# Single changes in a minibinder against a Panacibacter peptidyl-prolyl cis-trans isomerase

The target is a peptidyl-prolyl cis-trans isomerase from Panacibacter, or possibly one domain of it.

Target sequence: MKKLPVIVLLMILFYSCGKSNTNSMCTNVAPSSEASTMAAFCVSNSITYQTDDNGIFYQIIEPGTGAPPDLNDTVYVLYTGTYLNGTVLDEQQTTPYASILNGFIDGWKLGLQKIAKGGEIKMVIPSSLCYACTGIPGAVPPNTILYFDVKLTDIKPAP

Starting minibinder, the first working design: MLEVLKFFEEKGYSEKEVFSYLSYKELKEIGIRIMYSKIYAEKLNDPEKAEKIRKVAREWLKKNQ

The two are predicted to dock like this:
């Protein structure tokens, strides 16, 4: 252990300094600071909401049957997603969209595990559990709260 | 992993590159929906690389029509 620890230390420092994987830094908004806005949205839209420990405001419209999906299961969904002003961001209401649950935003991973096959959930998701301070250019502004109405039509368990 | 993202990976483009160089409209065209991924790189500006990635996107669409 006598070989030049200084060179190894310098390489470690260089590696740490070069680990930035973003071109700009931003700060996420805490869900607690968004809670009053989300509650007001639920009241205005006649959503009889509950909240979870992650700050999601939700109403289970249909619980479904069987076990909730696991993160590695394929879920089949029909959904409408909006900004809080009601403008539709994205929707798919006729042919189910299929994907592994773990490939979705955090709010969807948490929300869909609250229901089972045949279930429906309305959820208002704090911005940090959607696209956070980064957003999606041209679609989701930074720090945007989103609303989803999601029907979980089927679950295909992981192999 | 979505089949479309696996297709890009086989052509030598990572998920991060696809999201960095395609617009949301272009991502939607190949079947990426708003709720699919939380992690997204900032948009990068390299027209030559963006066009190469768009060509792969068009290949995918032709094969899946």
């Amino acid at each position: 252990m006598k070989k030049l620890p200084v060179i190894v230390l310098l390489m470690i420092l260089f590696y740490s300094c070069g680990k930035s994987n973003t071109n700009s830094m931003c700060t996420n908004v805490a869900p607690s600071s968004e809670a009053s806005t989300m509650a007001a949205f639920c009241v205005s839209n006649s959503i009889t909401y509950q909240t979870d420990d992650n700050g999601i405001f939700y109403q289970i419209i249909e619980p479904g049957t069987g076990a909730p999906p696991d993160l590695n299961d394929t879920v089949y969904v029909l959904y409408t997603g909006t900004y809080l002003n009601g403008t539709v961001l994205d929707e798919q209401q006729t042919t189910p969209y299929a994907s592994i649950l773990n490939g979705f935003i955090d709010g969807w991973k948490l929300g869909l595990q609250k229901i089972a096959k045949g279930g429906e959930i309305k959820m208002v998701i704090p911005s940090s559990l959607c696209y956070a301070c980064t957003g999606i250019p041209g679609a989701v502004p930074p720090n945007t709260i989103l609303y989803f109405d999601v029907k979980l039509t089927d679950i295909k368990p992981a192999p | 992993m979505l089949e479309v993202l696996k297709f890009f990976e086989e052509k030598g483009y990572s998920e991060k590159e696809v999201f960095s160089y395609l617009s949301y409209k272009e991502l939607k065209e190949i079947g990426i929906r708003i709720m699919y991924s939380k992690i997204y790189a900032e948009k990068l500006n390299d027209p030559e690389k963006a066009e190469k990635i768009r060509k792969v996107a068009r290949e995918w669409l032709k094969k899946n029509q």

All structures and outcomes described here are model predictions, and none is an experimental measurement.

## 1. K38E

Binder K38, in a loop, only grazes target D106. With glutamate in its place, the mutant is predicted to underperform the working design and is set aside. No reliable pose emerges, but repulsion between the new carboxylate and D106 is a plausible cause.

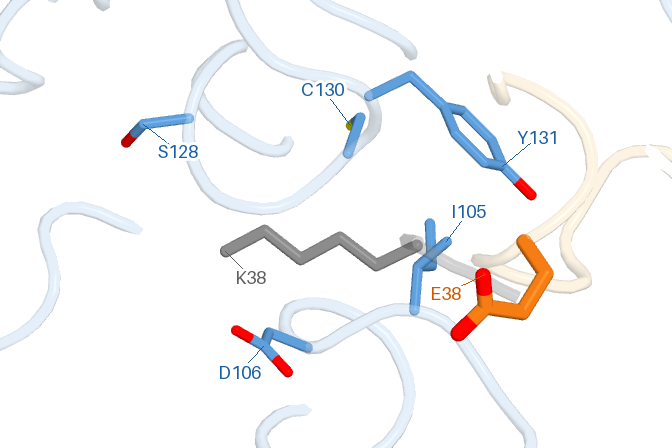
K38E overlaid on the earlier design's pose near target D106 and Y131, with the old side chain gray, the new one orange and target residues blue. Only one of the repeated predictions is pictured each time, with dashes for its possible hydrogen bonds; the text goes by what most predictions agree on, which may be fewer bonds.

## 2. S37P

Binder S37, in the same loop, hydrogen-bonds through its backbone to target Y131. S37P is likely a poorer binder than the working design and is dropped. Its placement is uncertain. Proline lacks an amide hydrogen and restricts the backbone, and either feature could disturb the bond to Y131.

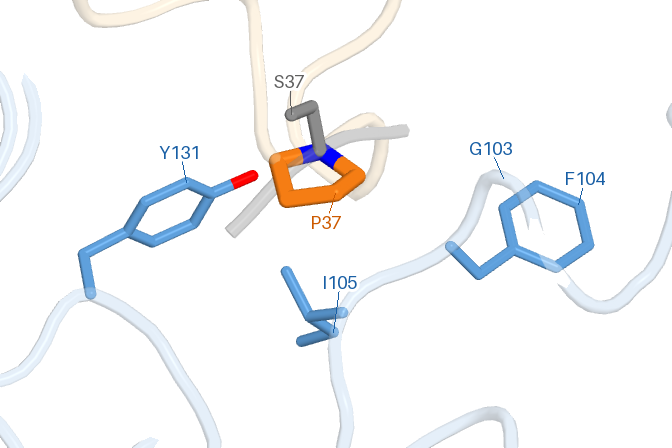
S37P with target G103, F104, I105 and Y131.

## 3. R33N

Binder loop residue R33 forms a salt bridge with target D90 and rests against target Y97. Per the model, R33N probably leaves recognition of the target intact, and the working design stays unchanged. The result suggests that the positive charge is dispensable here, although without a dependable pose it is unclear what asparagine does instead.

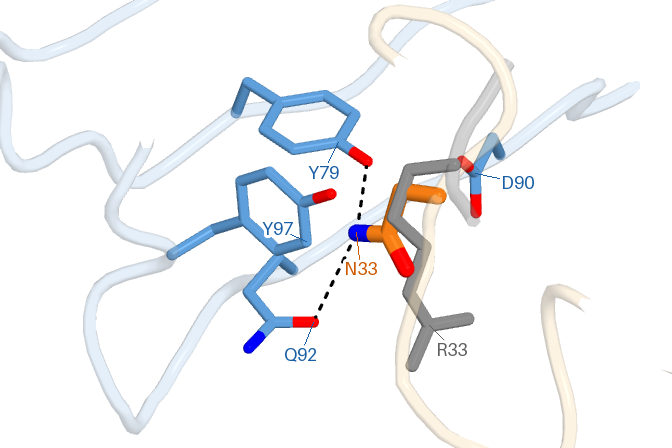
R33N with target Y79, D90, Q92 and Y97.

## 4. S37I

Isoleucine replaces binder S37, whose contact is the backbone hydrogen bond to target Y131. Predicted binding rises sharply, and this mutant becomes the working design.

I37 keeps that bond and adds packing against target I136. Binder I34 gives up its contacts with target I136 and V140, while binder I39 meets target T134, and binder Y24 and R33 hydrogen-bond to the backbones of target L89 and E91, respectively. Unlike proline, isoleucine retains the amide hydrogen, so it probably adds nonpolar contact without sacrificing the backbone interaction.

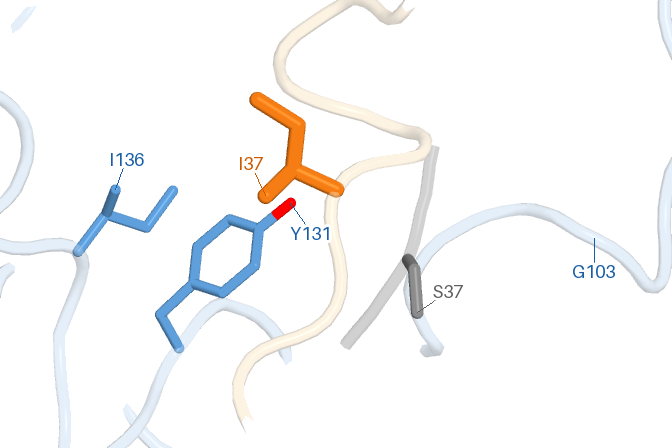
S37I with target G103, Y131 and I136.

## 5. Y24D

Binder Y24, on the third helix, lies against target I136 and A139 and hydrogen-bonds to the backbone of target L89. The Y24D mutant is predicted to associate far less readily than the working design and is discarded. The model cannot place it with confidence. A short, charged aspartate probably fails to cover this nonpolar patch, and it may also be repelled by target D90.

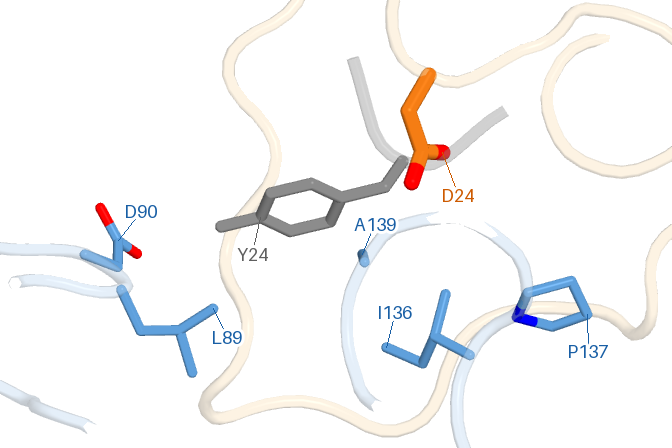
Y24D with target L89, D90, I136, P137 and A139.

## 6. I32F

Binder loop residue I32 makes only marginal contact with target Y97. With phenylalanine here, the binder is predicted to perform like the working design, and the change is not kept. F32 is equally peripheral. Binder R33 loses its salt bridge to target D90 and its bond to the backbone of target E91, again suggesting that the salt bridge is not essential.

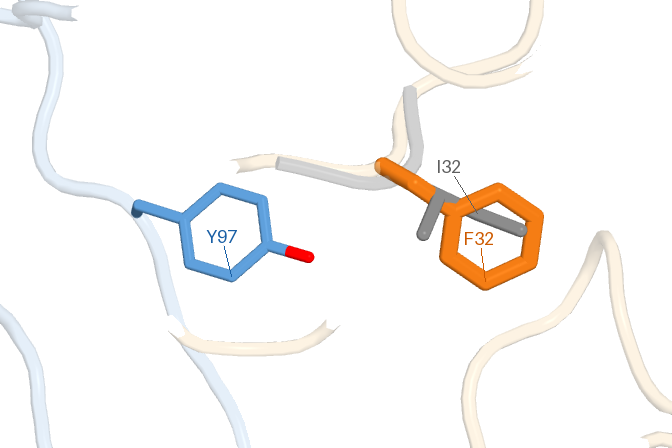
I32F beside target Y97.

## 7. G31T

Binder G31, in the loop after the third helix, makes a backbone hydrogen bond to target Y97. G31T is likely a much poorer binder than the working design, so glycine stays. No trustworthy pose is obtained. Glycine can adopt backbone angles that are unfavorable for a β-branched residue, and the loop may depend on that freedom.

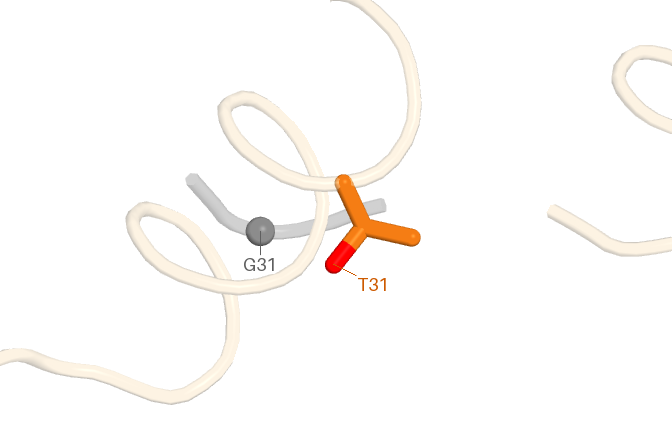
G31T overlaid on the earlier design's pose, with no target residue close enough to draw.

## 8. M1E

Binder M1, at the amino terminus, just brushes target I100. According to the model, M1E probably leaves recognition about the same, and it is not carried forward. E1 brushes I100 just as lightly, consistent with a position that contributes little direct contact.

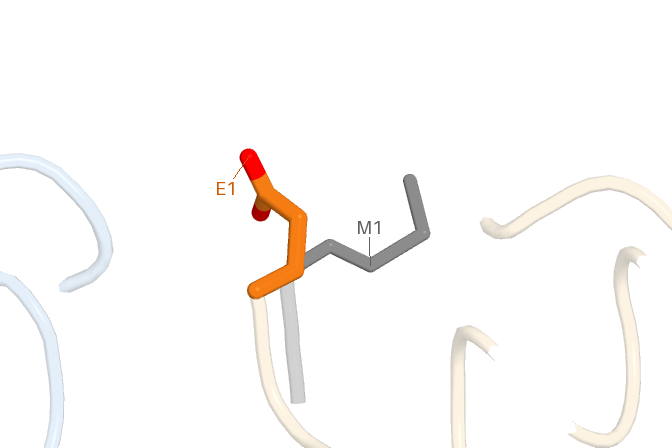
M1E, with no target residue near enough to be shown.

## 9. M1R

Arginine now replaces binder M1 and its faint contact with target I100. Modelled binding drops, and methionine is retained. R1 makes the same faint contact, so the contacts do not explain why arginine fares worse than glutamate. One possibility is that positive charge is less favorable near the start of the binder's first helix.

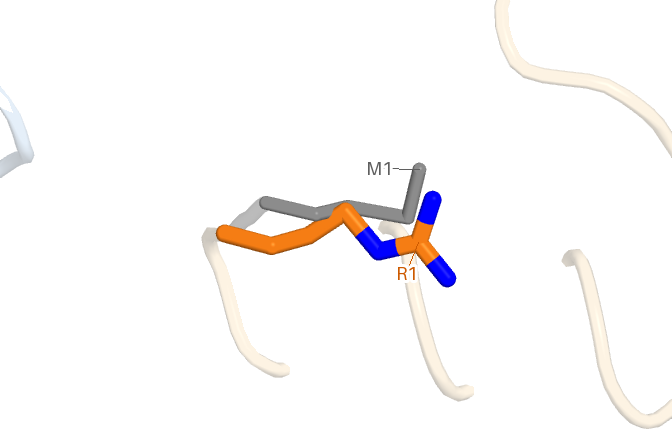
M1R, with no target residue within drawing range.

## 10. K43Q

Binder loop residue K43 has no persistent contact with the target. The K43Q mutant is expected to associate as readily as the working design, which stays as it is. Q43 reaches target N23, but this contact, away from the main site, apparently adds little.

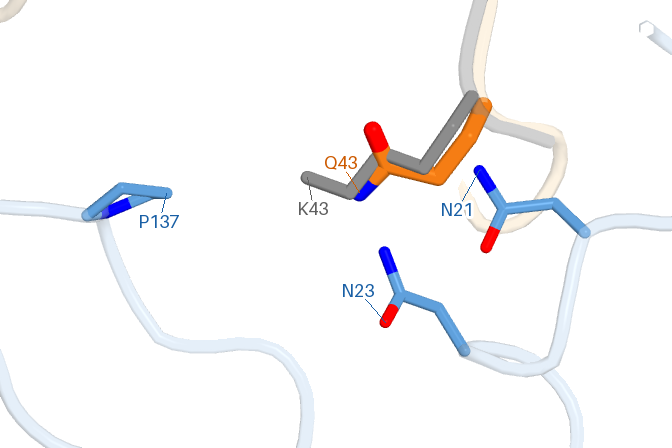
K43Q with target N21, N23 and P137.

## 11. L2F

Binder L2, in the first helix, lightly touches target Y97, A98 and S99. The L2F mutant is predicted to underperform the working design and is not adopted.

F2 packs against target I100, and binder I34 regains target I136 and V140. However, binder I39 leaves I136, and binder R33 loses its bond to the backbone of target E91. The larger ring may shift how the binder sits, so that its added contact comes at a cost elsewhere.

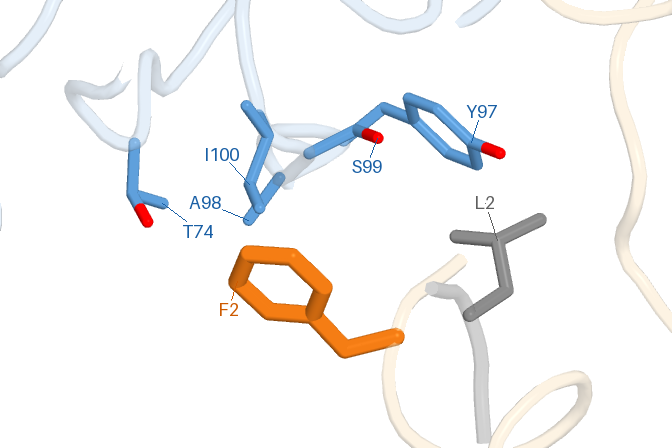
L2F with target T74, Y97, A98, S99 and I100.

## 12. I39D

Binder loop residue I39 sits against target T134 and I136. I39D is likely a weaker binder than the working design, and isoleucine is kept.

D39 holds no stable contact, and binder Y24 loses its bond to the backbone of target L89. Binder K38 gains contacts with target N102, G103 and F104, which apparently do not compensate. This target loop seems to favor a nonpolar partner over a carboxylate, which is costly to remove from water.

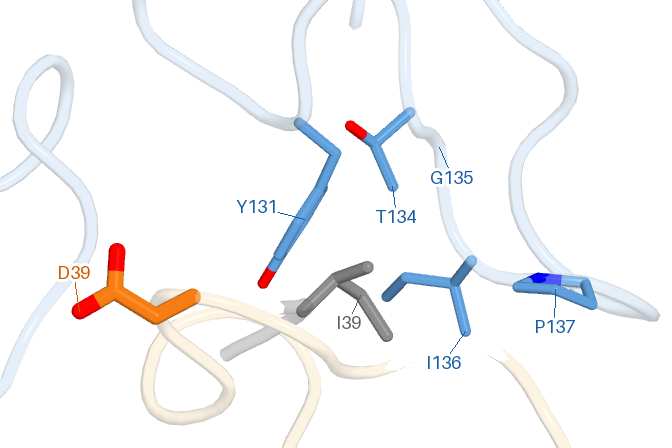
I39D with target Y131, T134, G135, I136 and P137.

## 13. Y36R

Binder loop residue Y36 lies across target S99, G103 and F104. Per the model, Y36R probably enhances recognition of the target, and the mutant becomes the working design.

R36 still packs against G103 and F104 and adds hydrogen bonds to S99 and the G103 backbone. Binder K38 now touches target G103 and bonds to the backbone of target N102, and binder L2 settles against target Y97. The salt bridge from binder K28 to target D90 is lost, as is the contact of binder I39 with target I136. Arginine likely suits this site because its long stem preserves packing while its guanidinium group donates hydrogen bonds.

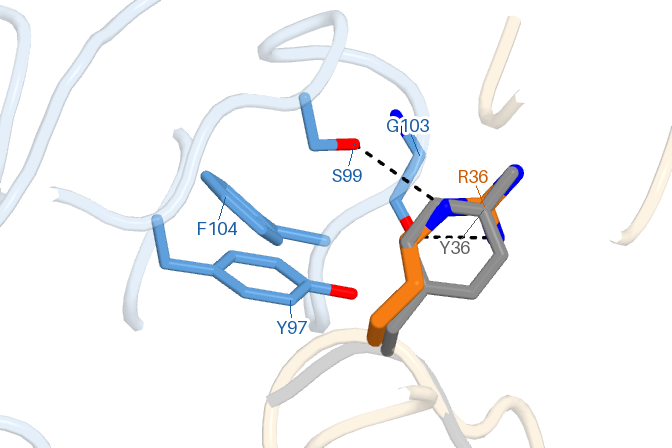
Y36R with target Y97, S99, G103 and F104.

## 14. R33I

Binder R33 now hydrogen-bonds to target Y79 and the E91 backbone, pairs with target D90 and rests on target Y97. With isoleucine in its place, predicted binding falls steeply, and the change is rejected.

I33 packs against Y79 and Y97 but makes no polar contacts. Binder I34 loses its backbone bond to D90, and binder M35 trades target Y97 and F104 for F148. Since asparagine is tolerated in the starting design, lost charge alone is an unlikely explanation. The position may need a polar side chain, or β-branching may distort the loop.

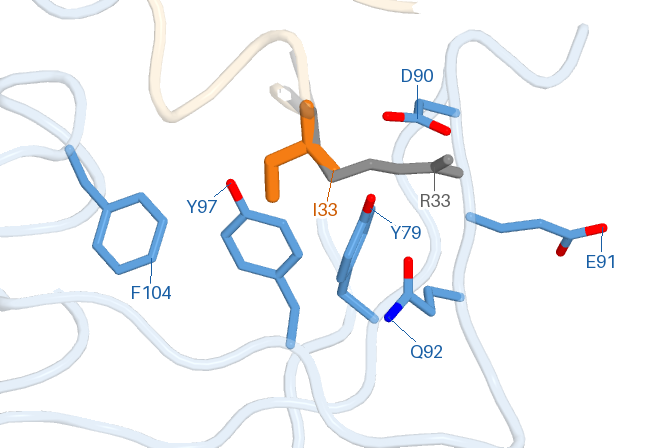
R33I with target Y79, D90, E91, Q92, Y97 and F104.

## 15. G31I

In the current working design, binder G31 only skims target Y97. The G31I mutant is predicted to associate far less readily and is set aside. As with threonine, the pose is unresolved. Both replacements are β-branched but differ in polarity, which points to backbone shape as the likely constraint.

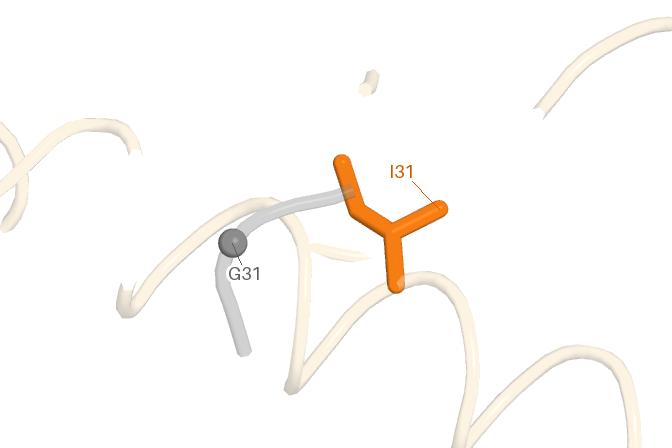
G31I overlaid on the earlier design's pose, with no target residue close enough to draw.

## 16. I32F

Phenylalanine again replaces binder I32, still in marginal contact with target Y97, this time alongside R36. The mutant is predicted to outperform the working design and takes its place.

F32 itself remains peripheral. Binder K28 recovers its salt bridge with target D90, and binder R36 gains contact with Y97 as binder L2 loses it. The benefit is therefore probably indirect. Because the same change is neutral before Y36R, its effect appears to depend on the surrounding sequence.

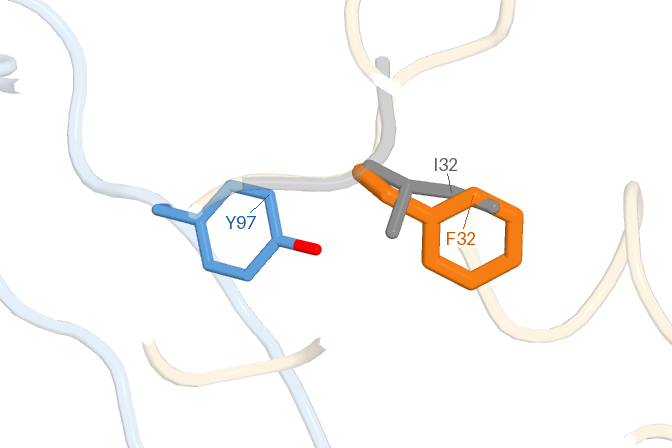
I32F next to target Y97.

## Final design

The best design combines S37I, Y36R and I32F. It is predicted to bind far better than the starting minibinder, and its interface is modelled with confidence.

Final sequence: MLEVLKFFEEKGYSEKEVFSYLSYKELKEIGFRIMRIKIYAEKLNDPEKAEKIRKVAREWLKKNQ

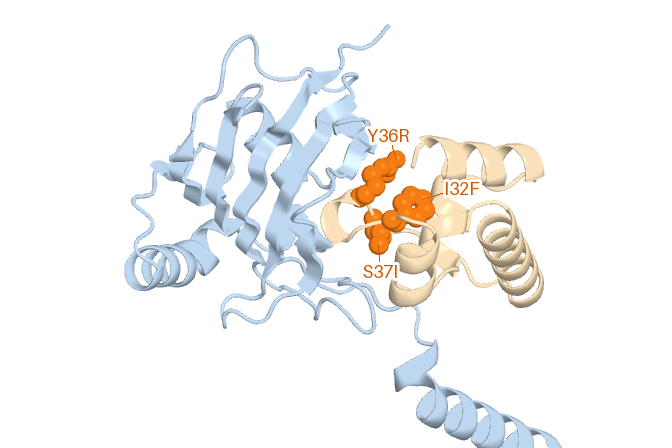
The whole final complex, with the target pale blue, the binder pale orange and the side chains that differ from the start as orange spheres.

## What the target wants from a binder

The predictions favor a binder loop, spanning positions 31 to 39, that combines backbone hydrogen bonds with nonpolar packing. In the final model, the binder backbone bonds to target Y97 at position 31, D90 and Y131 at 34, I105 at 35, and Y131 at 37. Binder I34 packs against target L89, Y131 and F148, and binder M35 against target Y79, Y97, F104, I105 and W108. These two residues appear to form the hydrophobic core of the interface, although neither is varied here.

Around that core, the model favors glycine at binder position 31, a polar side chain at 33, and arginine at 36 to reach target S99 and G103. Isoleucine suits 37 and 39, and phenylalanine helps at 32 once R36 is present. On the third helix, binder Y24 covers target I136 and A139, while binder K28 pairs with target D90.

The predictions disfavor β-branched residues at binder position 31, isoleucine at 33, proline at 37, and the acidic replacements tested at 24, 38 and 39. At the periphery, arginine at 1 and phenylalanine at 2 are also expected to weaken binding, whereas glutamate at 1 and glutamine at 43 make little predicted difference.